# Tuning a nanobody against a bacterial selenoprotein

Target selenoprotein sequence: MNVKIEYCAPCGYRKRADAAAAALKEHLGMDAELVPGKGGVFRVYADGKEIIARAKGHFPSPEEIVAAVAGYKANG

Starting nanobody sequence: QLQLVESGGGLVQAGGSMRLSCAASGTSDIDTMGWHRQAPGKQRELVAKIFRGSTEYDDSVKGRFTISRDNTKNTVYLQMNSLKVEDTAVYYCAAYRYGYGFEEYWGQGTQVTVSS

Structure prediction before any mutation:
Amino acid sequence: MNVKIEYCAPCGYRKRADAAAAALKEHLGMDAELVPGKGGVFRVYADGKEIIARAKGHFPSPEEIVAAVAGYKANG
Amino acid sequence: QLQLVESGGGLVQAGGSMRLSCAASGTSDIDTMGWHRQAPGKQRELVAKIFRGSTEYDDSVKGRFTISRDNTKNTVYLQMNSLKVEDTAVYYCAAYRYGYGFEEYWGQGTQVTVSS
Repeated sequence: MNVKIEYCAPCGYRKRADAAAAALKEHLGMDAELVPGKGGVFRVYADGKEIIARAKGHFPSPEEIVAAVAGYKANG
Repeated sequence: QLQLVESGGGLVQAGGSMRLSCAASGTSDIDTMGWHRQAPGKQRELVAKIFRGSTEYDDSVKGRFTISRDNTKNTVYLQMNSLKVEDTAVYYCAAYRYGYGFEEYWGQGTQVTVSS
């Protein structure tokens, strides 16, 4: 499984991406690829599929991101 | 297929309390539930969310609002105390399901009006 976190670097979302990656490592033993992007993005992909993202003015927590990746792995 | 039905809104005086409810039907497999609000002329913003007992609140409502969830009924509640005029908004229930991609569901909204 290939996990990628795309985050808006000029927006300062790197800390959120780092927290998500750390949680994925701690709870699932996974190393996520961090991909800098633009335009206010914060998206998590598993095997190229967007499985959770920033929406409606809020960010997914690291715990929610872990659950989304774990759920994709179990179903995919 | 998932339907969210909000209830409990209405008119309340500043300093008062109100409890919103949102029941999910059509599936029992919901990961995160929460509440957002949209005041006139503003964007819809998170108020509170709950995932496996973990809660998150907007700073403007901390200490005044409490989110809770009854998993046996797939129902989320928002207890709103010490209401202020600036809490006036349409409150939307939200539900998120993970594992098959990112699925988000919204209720139609319930008006909360706080009068001075």

The target site spanned a strand (Lys49 to Ala53), a loop (Ala55 to Ser61) and a helix (Glu63 to Asn75). The binder's CDR1 and CDR2 met the helix, its framework touched the loop, and CDR3 reached all three. Numbering is sequential along each chain, not an antibody scheme, and both chains have a Lys49.

All structures and outcomes here were computed, not measured. Each candidate was built on and compared with the reference, the best design up to that point.

## The helix and its neighbouring strand

The call for Thr32→Arg was that predicted binding went sharply down. In CDR1, threonine had hydrogen-bonded to target Glu64 and rested against it. Arginine could not be placed reliably, so its bulk may have outweighed its complementary charge.

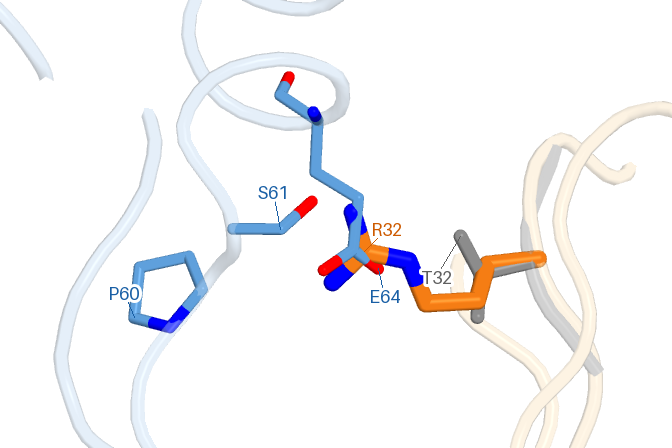
Thr32→Arg overlaid on the earlier pose, with the old side chain gray, the new one orange, and target Pro60, Ser61 and Glu64 blue. The close-ups each come from a single predicted structure, whose polar contacts are dashed; only those that persist from model to model count as bonds in the text.

Thr32→Arg + Phe102→Asp was flagged as a large drop in expected affinity. Besides replacing the threonine, it swapped a CDR3 ring lying against target Ile52 for an acid, and no convincing complex emerged. Arginine had already done badly alone, so the aspartate's share was unclear.

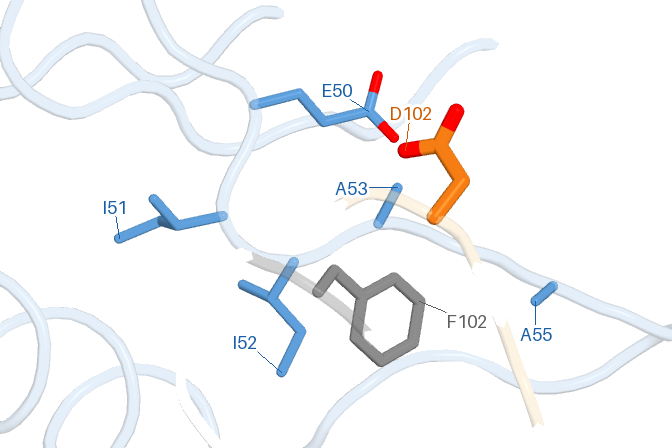
Phe102→Asp overlaid on the earlier pose, beside target Ile51, Ile52 and Ala53.

The Tyr98→Val + Phe102→Asn candidate was predicted to engage the target far less strongly than the reference. Both CDR3 rings had touched target Ile52, and the tyrosine also reached Glu64, Ala67 and Ala68 on the helix. The binding mode became uncertain, perhaps because the smaller side chains could not cover this largely nonpolar patch.

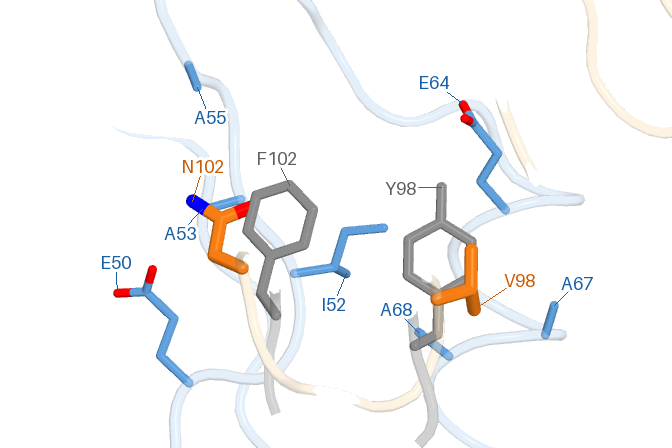
Tyr98→Val + Phe102→Asn with target Ile52, Glu64, Ala67 and Ala68.

The modelled outcome for Gly101→Leu was a wash. This CDR3 glycine had only grazed the strand. Leucine leaned on target Lys49, and binder Tyr100 picked up target Lys49 and Tyr72, but the extra contact brought no evident benefit, so glycine stayed.

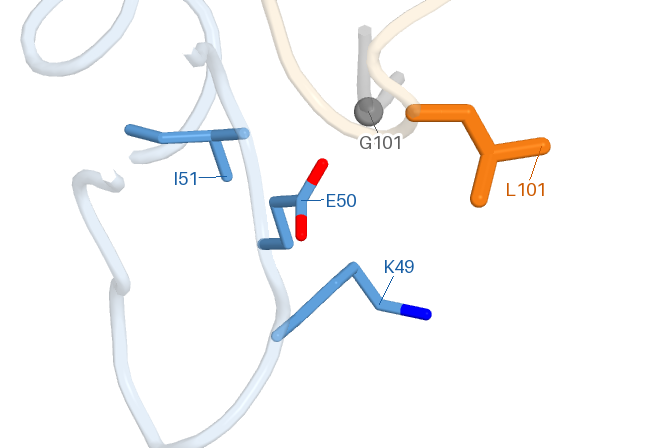
Gly101→Leu beside target Lys49, Glu50 and Ile51.

Basically, Phe51→Tyr pushed predicted binding downward. The CDR2 phenylalanine had lain across target Glu63, Glu64 and Ala67. The added hydroxyl may have been hard to accommodate there, though without a dependable structure that remained a guess.

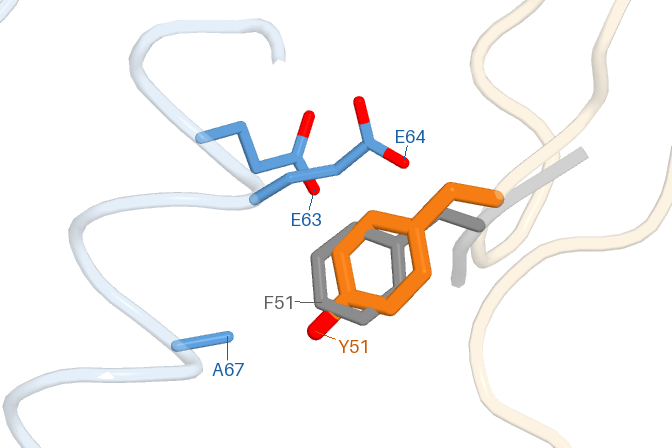
Phe51→Tyr with target Glu63, Glu64 and Ala67.

For Tyr98→Phe, the call was that predicted binding went up, making this the reference. The ring kept its packing against target Ile52, Glu64, Ala67 and Ala68 while giving up a hydrogen bond to Glu64. Binder Gly99 gained a backbone hydrogen bond with target Ile51, and binder Phe102 reached target Ala53. Binder Lys49 traded packing against target Glu64 for a hydrogen bond to target His58. Possibly the hydroxyl had cost more to bury than its bond repaid.

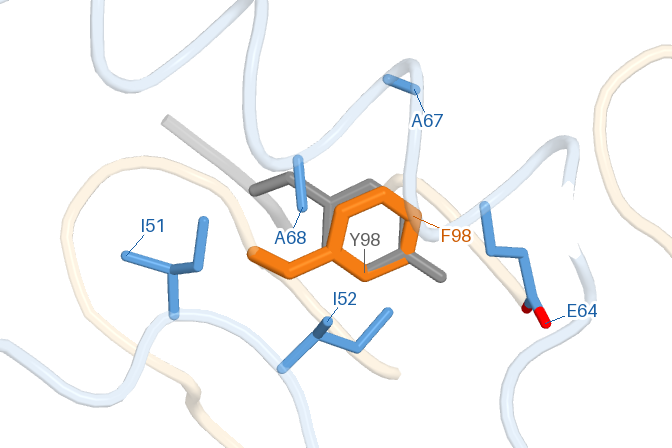
Tyr98→Phe among target Ile52, Glu64, Ala67 and Ala68.

Phe51→Asp + Tyr96→Asp registered a steep fall in computed affinity. The first ring had covered the helix and the second, in CDR3, had met target His58. No reliable pose remained. Lost packing and repulsion from target Glu63 and Glu64 were plausible causes, but neither mutation was isolated.

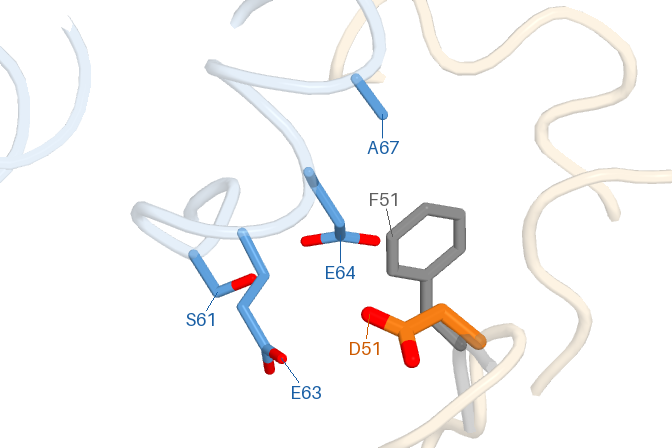
Phe51→Asp overlaid on the earlier pose, near target Glu63, Glu64 and Ala67.

## The two ends of the helix

The Ser54→Leu candidate engaged the target about as strongly as the reference in the prediction, and was not kept. In CDR2, a hydrogen bond to target Glu63 gave way to packing, while binder Phe51 lost its contact with that glutamate. It looked like an even trade.

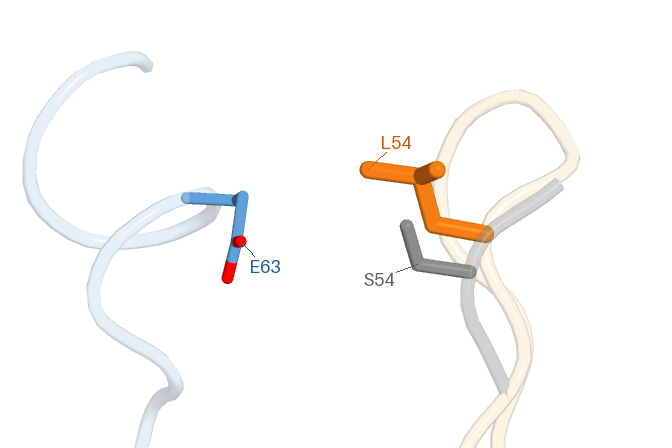
Ser54→Leu next to target Glu63.

Against the reference, the expected binding outcome for Tyr100→Phe was a draw, so tyrosine stayed. It had rested on target Asn75, whereas phenylalanine only brushed that residue and target Lys49. Binder Arg44 also came near the similarly charged target Lys56. Neither shift seemed to matter much.

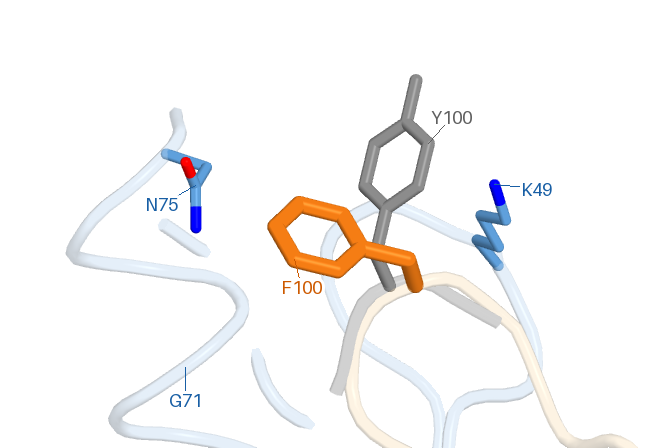
Tyr100→Phe with target Lys49, Gly71 and Asn75.

Put simply, Thr32→Ala lowered modelled binding. Alanine could not hydrogen-bond to target Glu64 and scarcely reached it. Binder Lys49 gained packing there but lost its bond to the target Phe59 backbone, and binder Tyr96 came off target His58. Together with the arginine result, this suggested a need for a small hydrogen-bond donor.

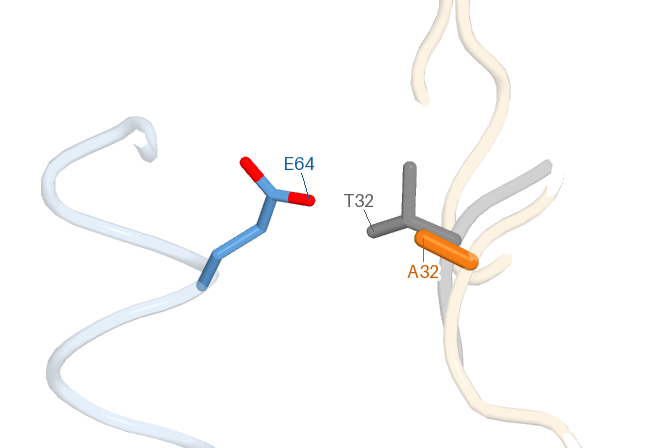
Thr32→Ala next to target Glu64.

## The loop and the strand leading into it

The verdict on Tyr96→Phe was that predicted binding rose, and it became the reference. Either ring sat against target His58. Binder Glu104 gained contact with target Ala55, while binder Leu46 lost its contact with the histidine. The hydroxyl appeared dispensable, although these contacts did not clearly explain the gain.

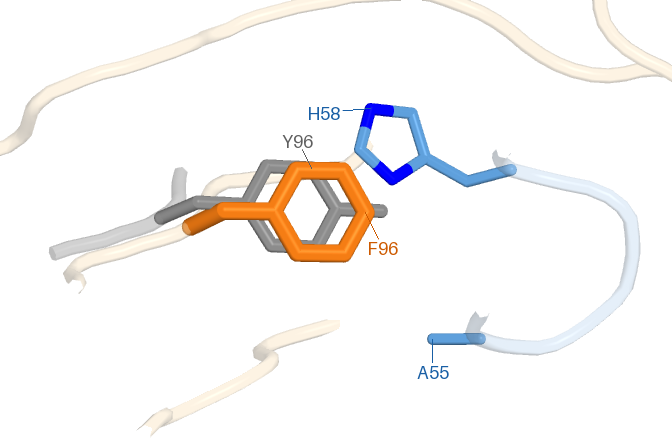
Tyr96→Phe with target Ala55 and His58.

Phe102→Lys was flagged as far lower in expected affinity. By then the ring lay against target Ile51, Ile52, Ala53 and Ala55. Lysine left the docking uncertain, probably because a charged, flexible chain suited that hydrophobic surface poorly.

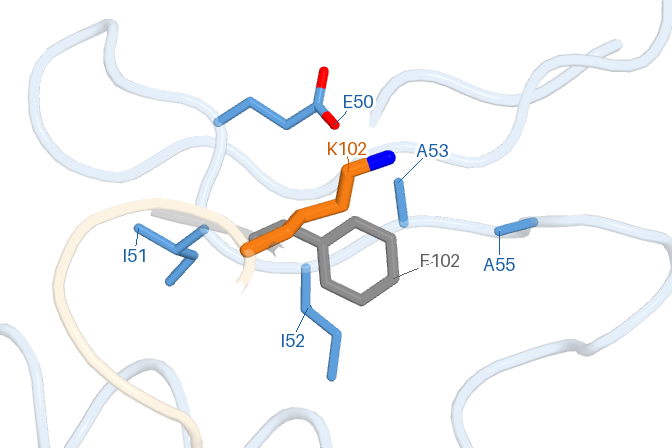
Phe102→Lys beside target Ile51, Ile52, Ala53 and Ala55.

The binder's Lys49→Phe variant was modelled to engage much less strongly than the reference. This CDR2 lysine had hydrogen-bonded to target His58 and the Phe59 backbone and formed a salt bridge with target Glu64. Phenylalanine could supply none of those polar links, and no trustworthy arrangement was found.

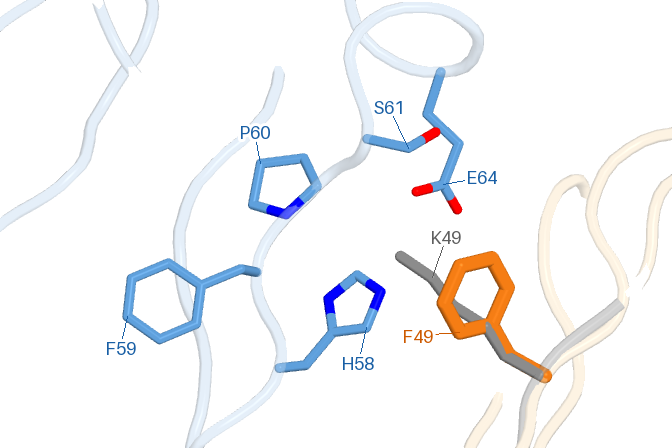
Binder Lys49→Phe overlaid on the earlier pose, near target His58, Phe59 and Glu64.

The computed binding outcome for Phe102→Leu was a heavy loss. Leucine only skimmed target Ile51 and Ile52. The binder also lost the Gly99 backbone bond to the strand, along with its His36 and Glu104 packing against the loop. Hydrophobicity alone apparently could not replace the ring's reach and flat shape.

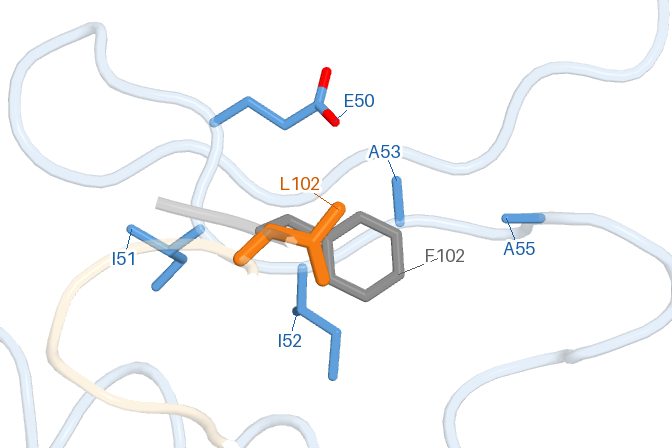
Phe102→Leu with target Ile51, Ile52, Ala53 and Ala55.

## The rim and centre of the CDR3 footprint

In short, Tyr100→Thr + Glu104→Asp pushed predicted binding upward, and both were carried forward. Tyrosine had touched target Tyr72 and Asn75 and bonded to the target backbone at Asn75 and Gly76. Threonine kept the Asn75 packing and made a hydrogen bond from its own backbone to target Lys49. Aspartate preserved glutamate's contact with target Ala55 and salt bridge to target Lys56. Shorter side chains may have seated CDR3 better, but neither could be credited alone.

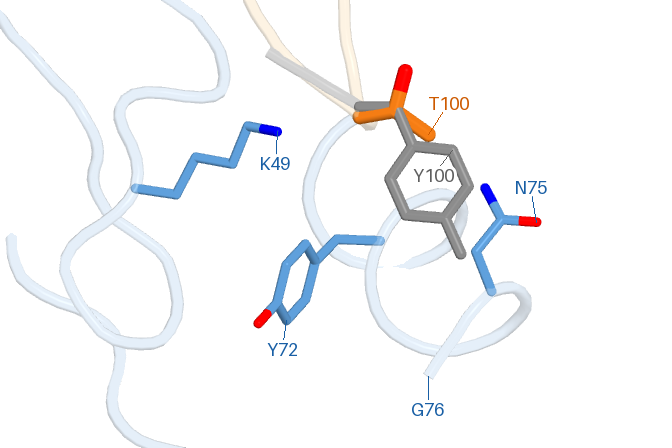
Tyr100→Thr among target Lys49, Tyr72, Asn75 and Gly76.

The call for Phe98→Tyr was that modelled binding fell a long way. Packing against target Ile52, Glu64 and Ala68 persisted, and the hydrogen bond to Glu64 returned. The contacts did not explain so large a drop, but its direction matched the earlier comparison of these two rings.

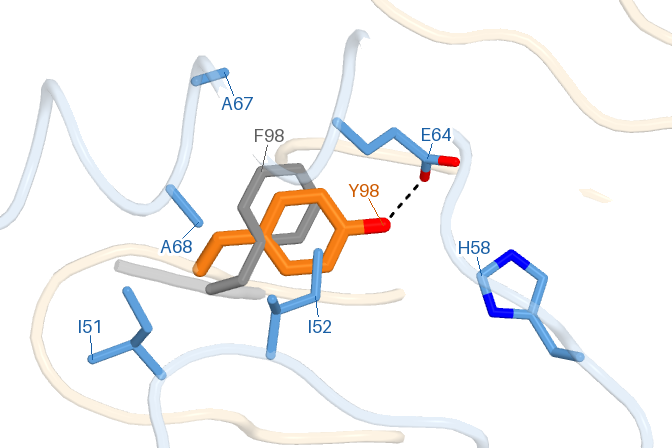
Phe98→Tyr with target Ile52, His58, Glu64 and Ala68.

Thr100→Gly + Phe102→Leu came back with much lower predicted affinity. Glycine lost the bond to target Lys49 and the packing against target Asn75. Leucine held only target Ala55, which binder Asp104 no longer touched. Since leucine had been costly alone, glycine's contribution was unknown.

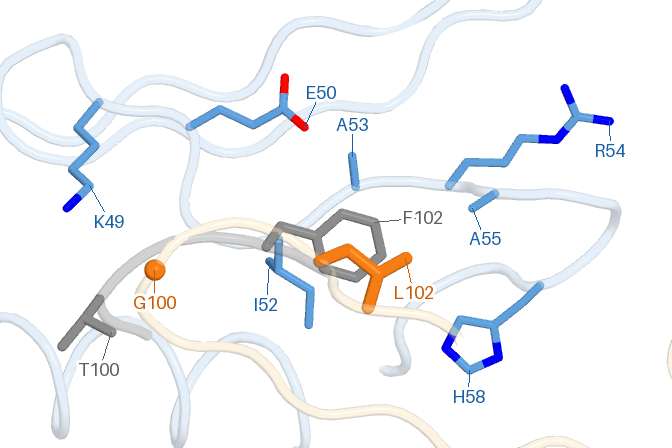
Thr100→Gly + Phe102→Leu near target Lys49, Ile52, Ala53 and Ala55.

With Lys49→Arg + Phe98→Leu, the binder was expected to engage far more weakly than the reference, and its placement was unresolved. Arginine kept the charge but may not have fitted lysine's links to target His58, Phe59 and Glu64. Leucine may have underfilled the space between target Ile52 and Ala68. The effects could not be separated.

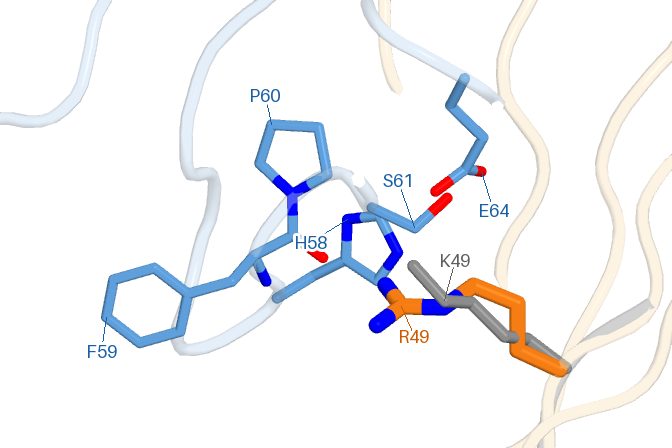
Binder Lys49→Arg overlaid on the earlier pose, beside target His58, Phe59 and Glu64.

## The whole interface

The best design carried Tyr96→Phe + Tyr98→Phe + Tyr100→Thr + Glu104→Asp. Its predicted binding was far better than the starting nanobody's, with a confidently modelled interface.

Final sequence: QLQLVESGGGLVQAGGSMRLSCAASGTSDIDTMGWHRQAPGKQRELVAKIFRGSTEYDDSVKGRFTISRDNTKNTVYLQMNSLKVEDTAVYYCAAFRFGTGFEDYWGQGTQVTVSS

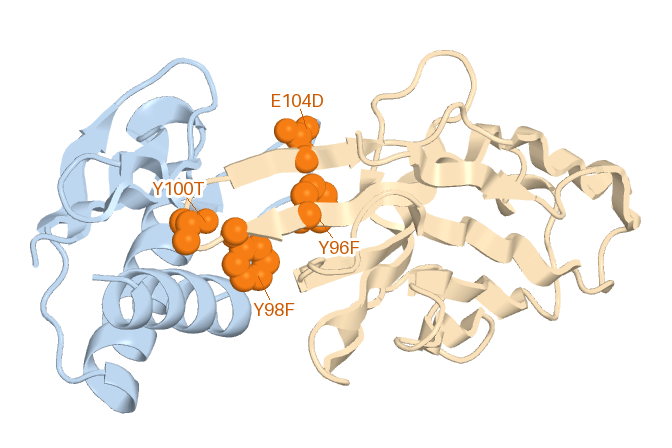
The final complex, with the target pale blue, the binder pale orange and the mutated side chains as orange spheres.

The predictions favored phenylalanine at four binder positions: 51 against the helix, 96 against target His58, 98 between strand and helix, and 102 over target Ile52, Ala53 and Ala55. They also favored keeping binder Thr32 and Lys49 as polar partners for target Glu64, with the lysine bonding to the loop as well. Binder Thr100 and Asp104 were preferred as a pair, the acid facing target Lys56, while positions 54 and 101 accepted leucine without benefit.

The changes to avoid, by the same predictions, were tyrosine at binder positions 51, 96 or 98, a smaller or charged residue at 102, and swaps that removed the hydrogen bonds at 32 or 49. An extra hydrogen bond or an opposite charge was no guarantee of a better fit to this target.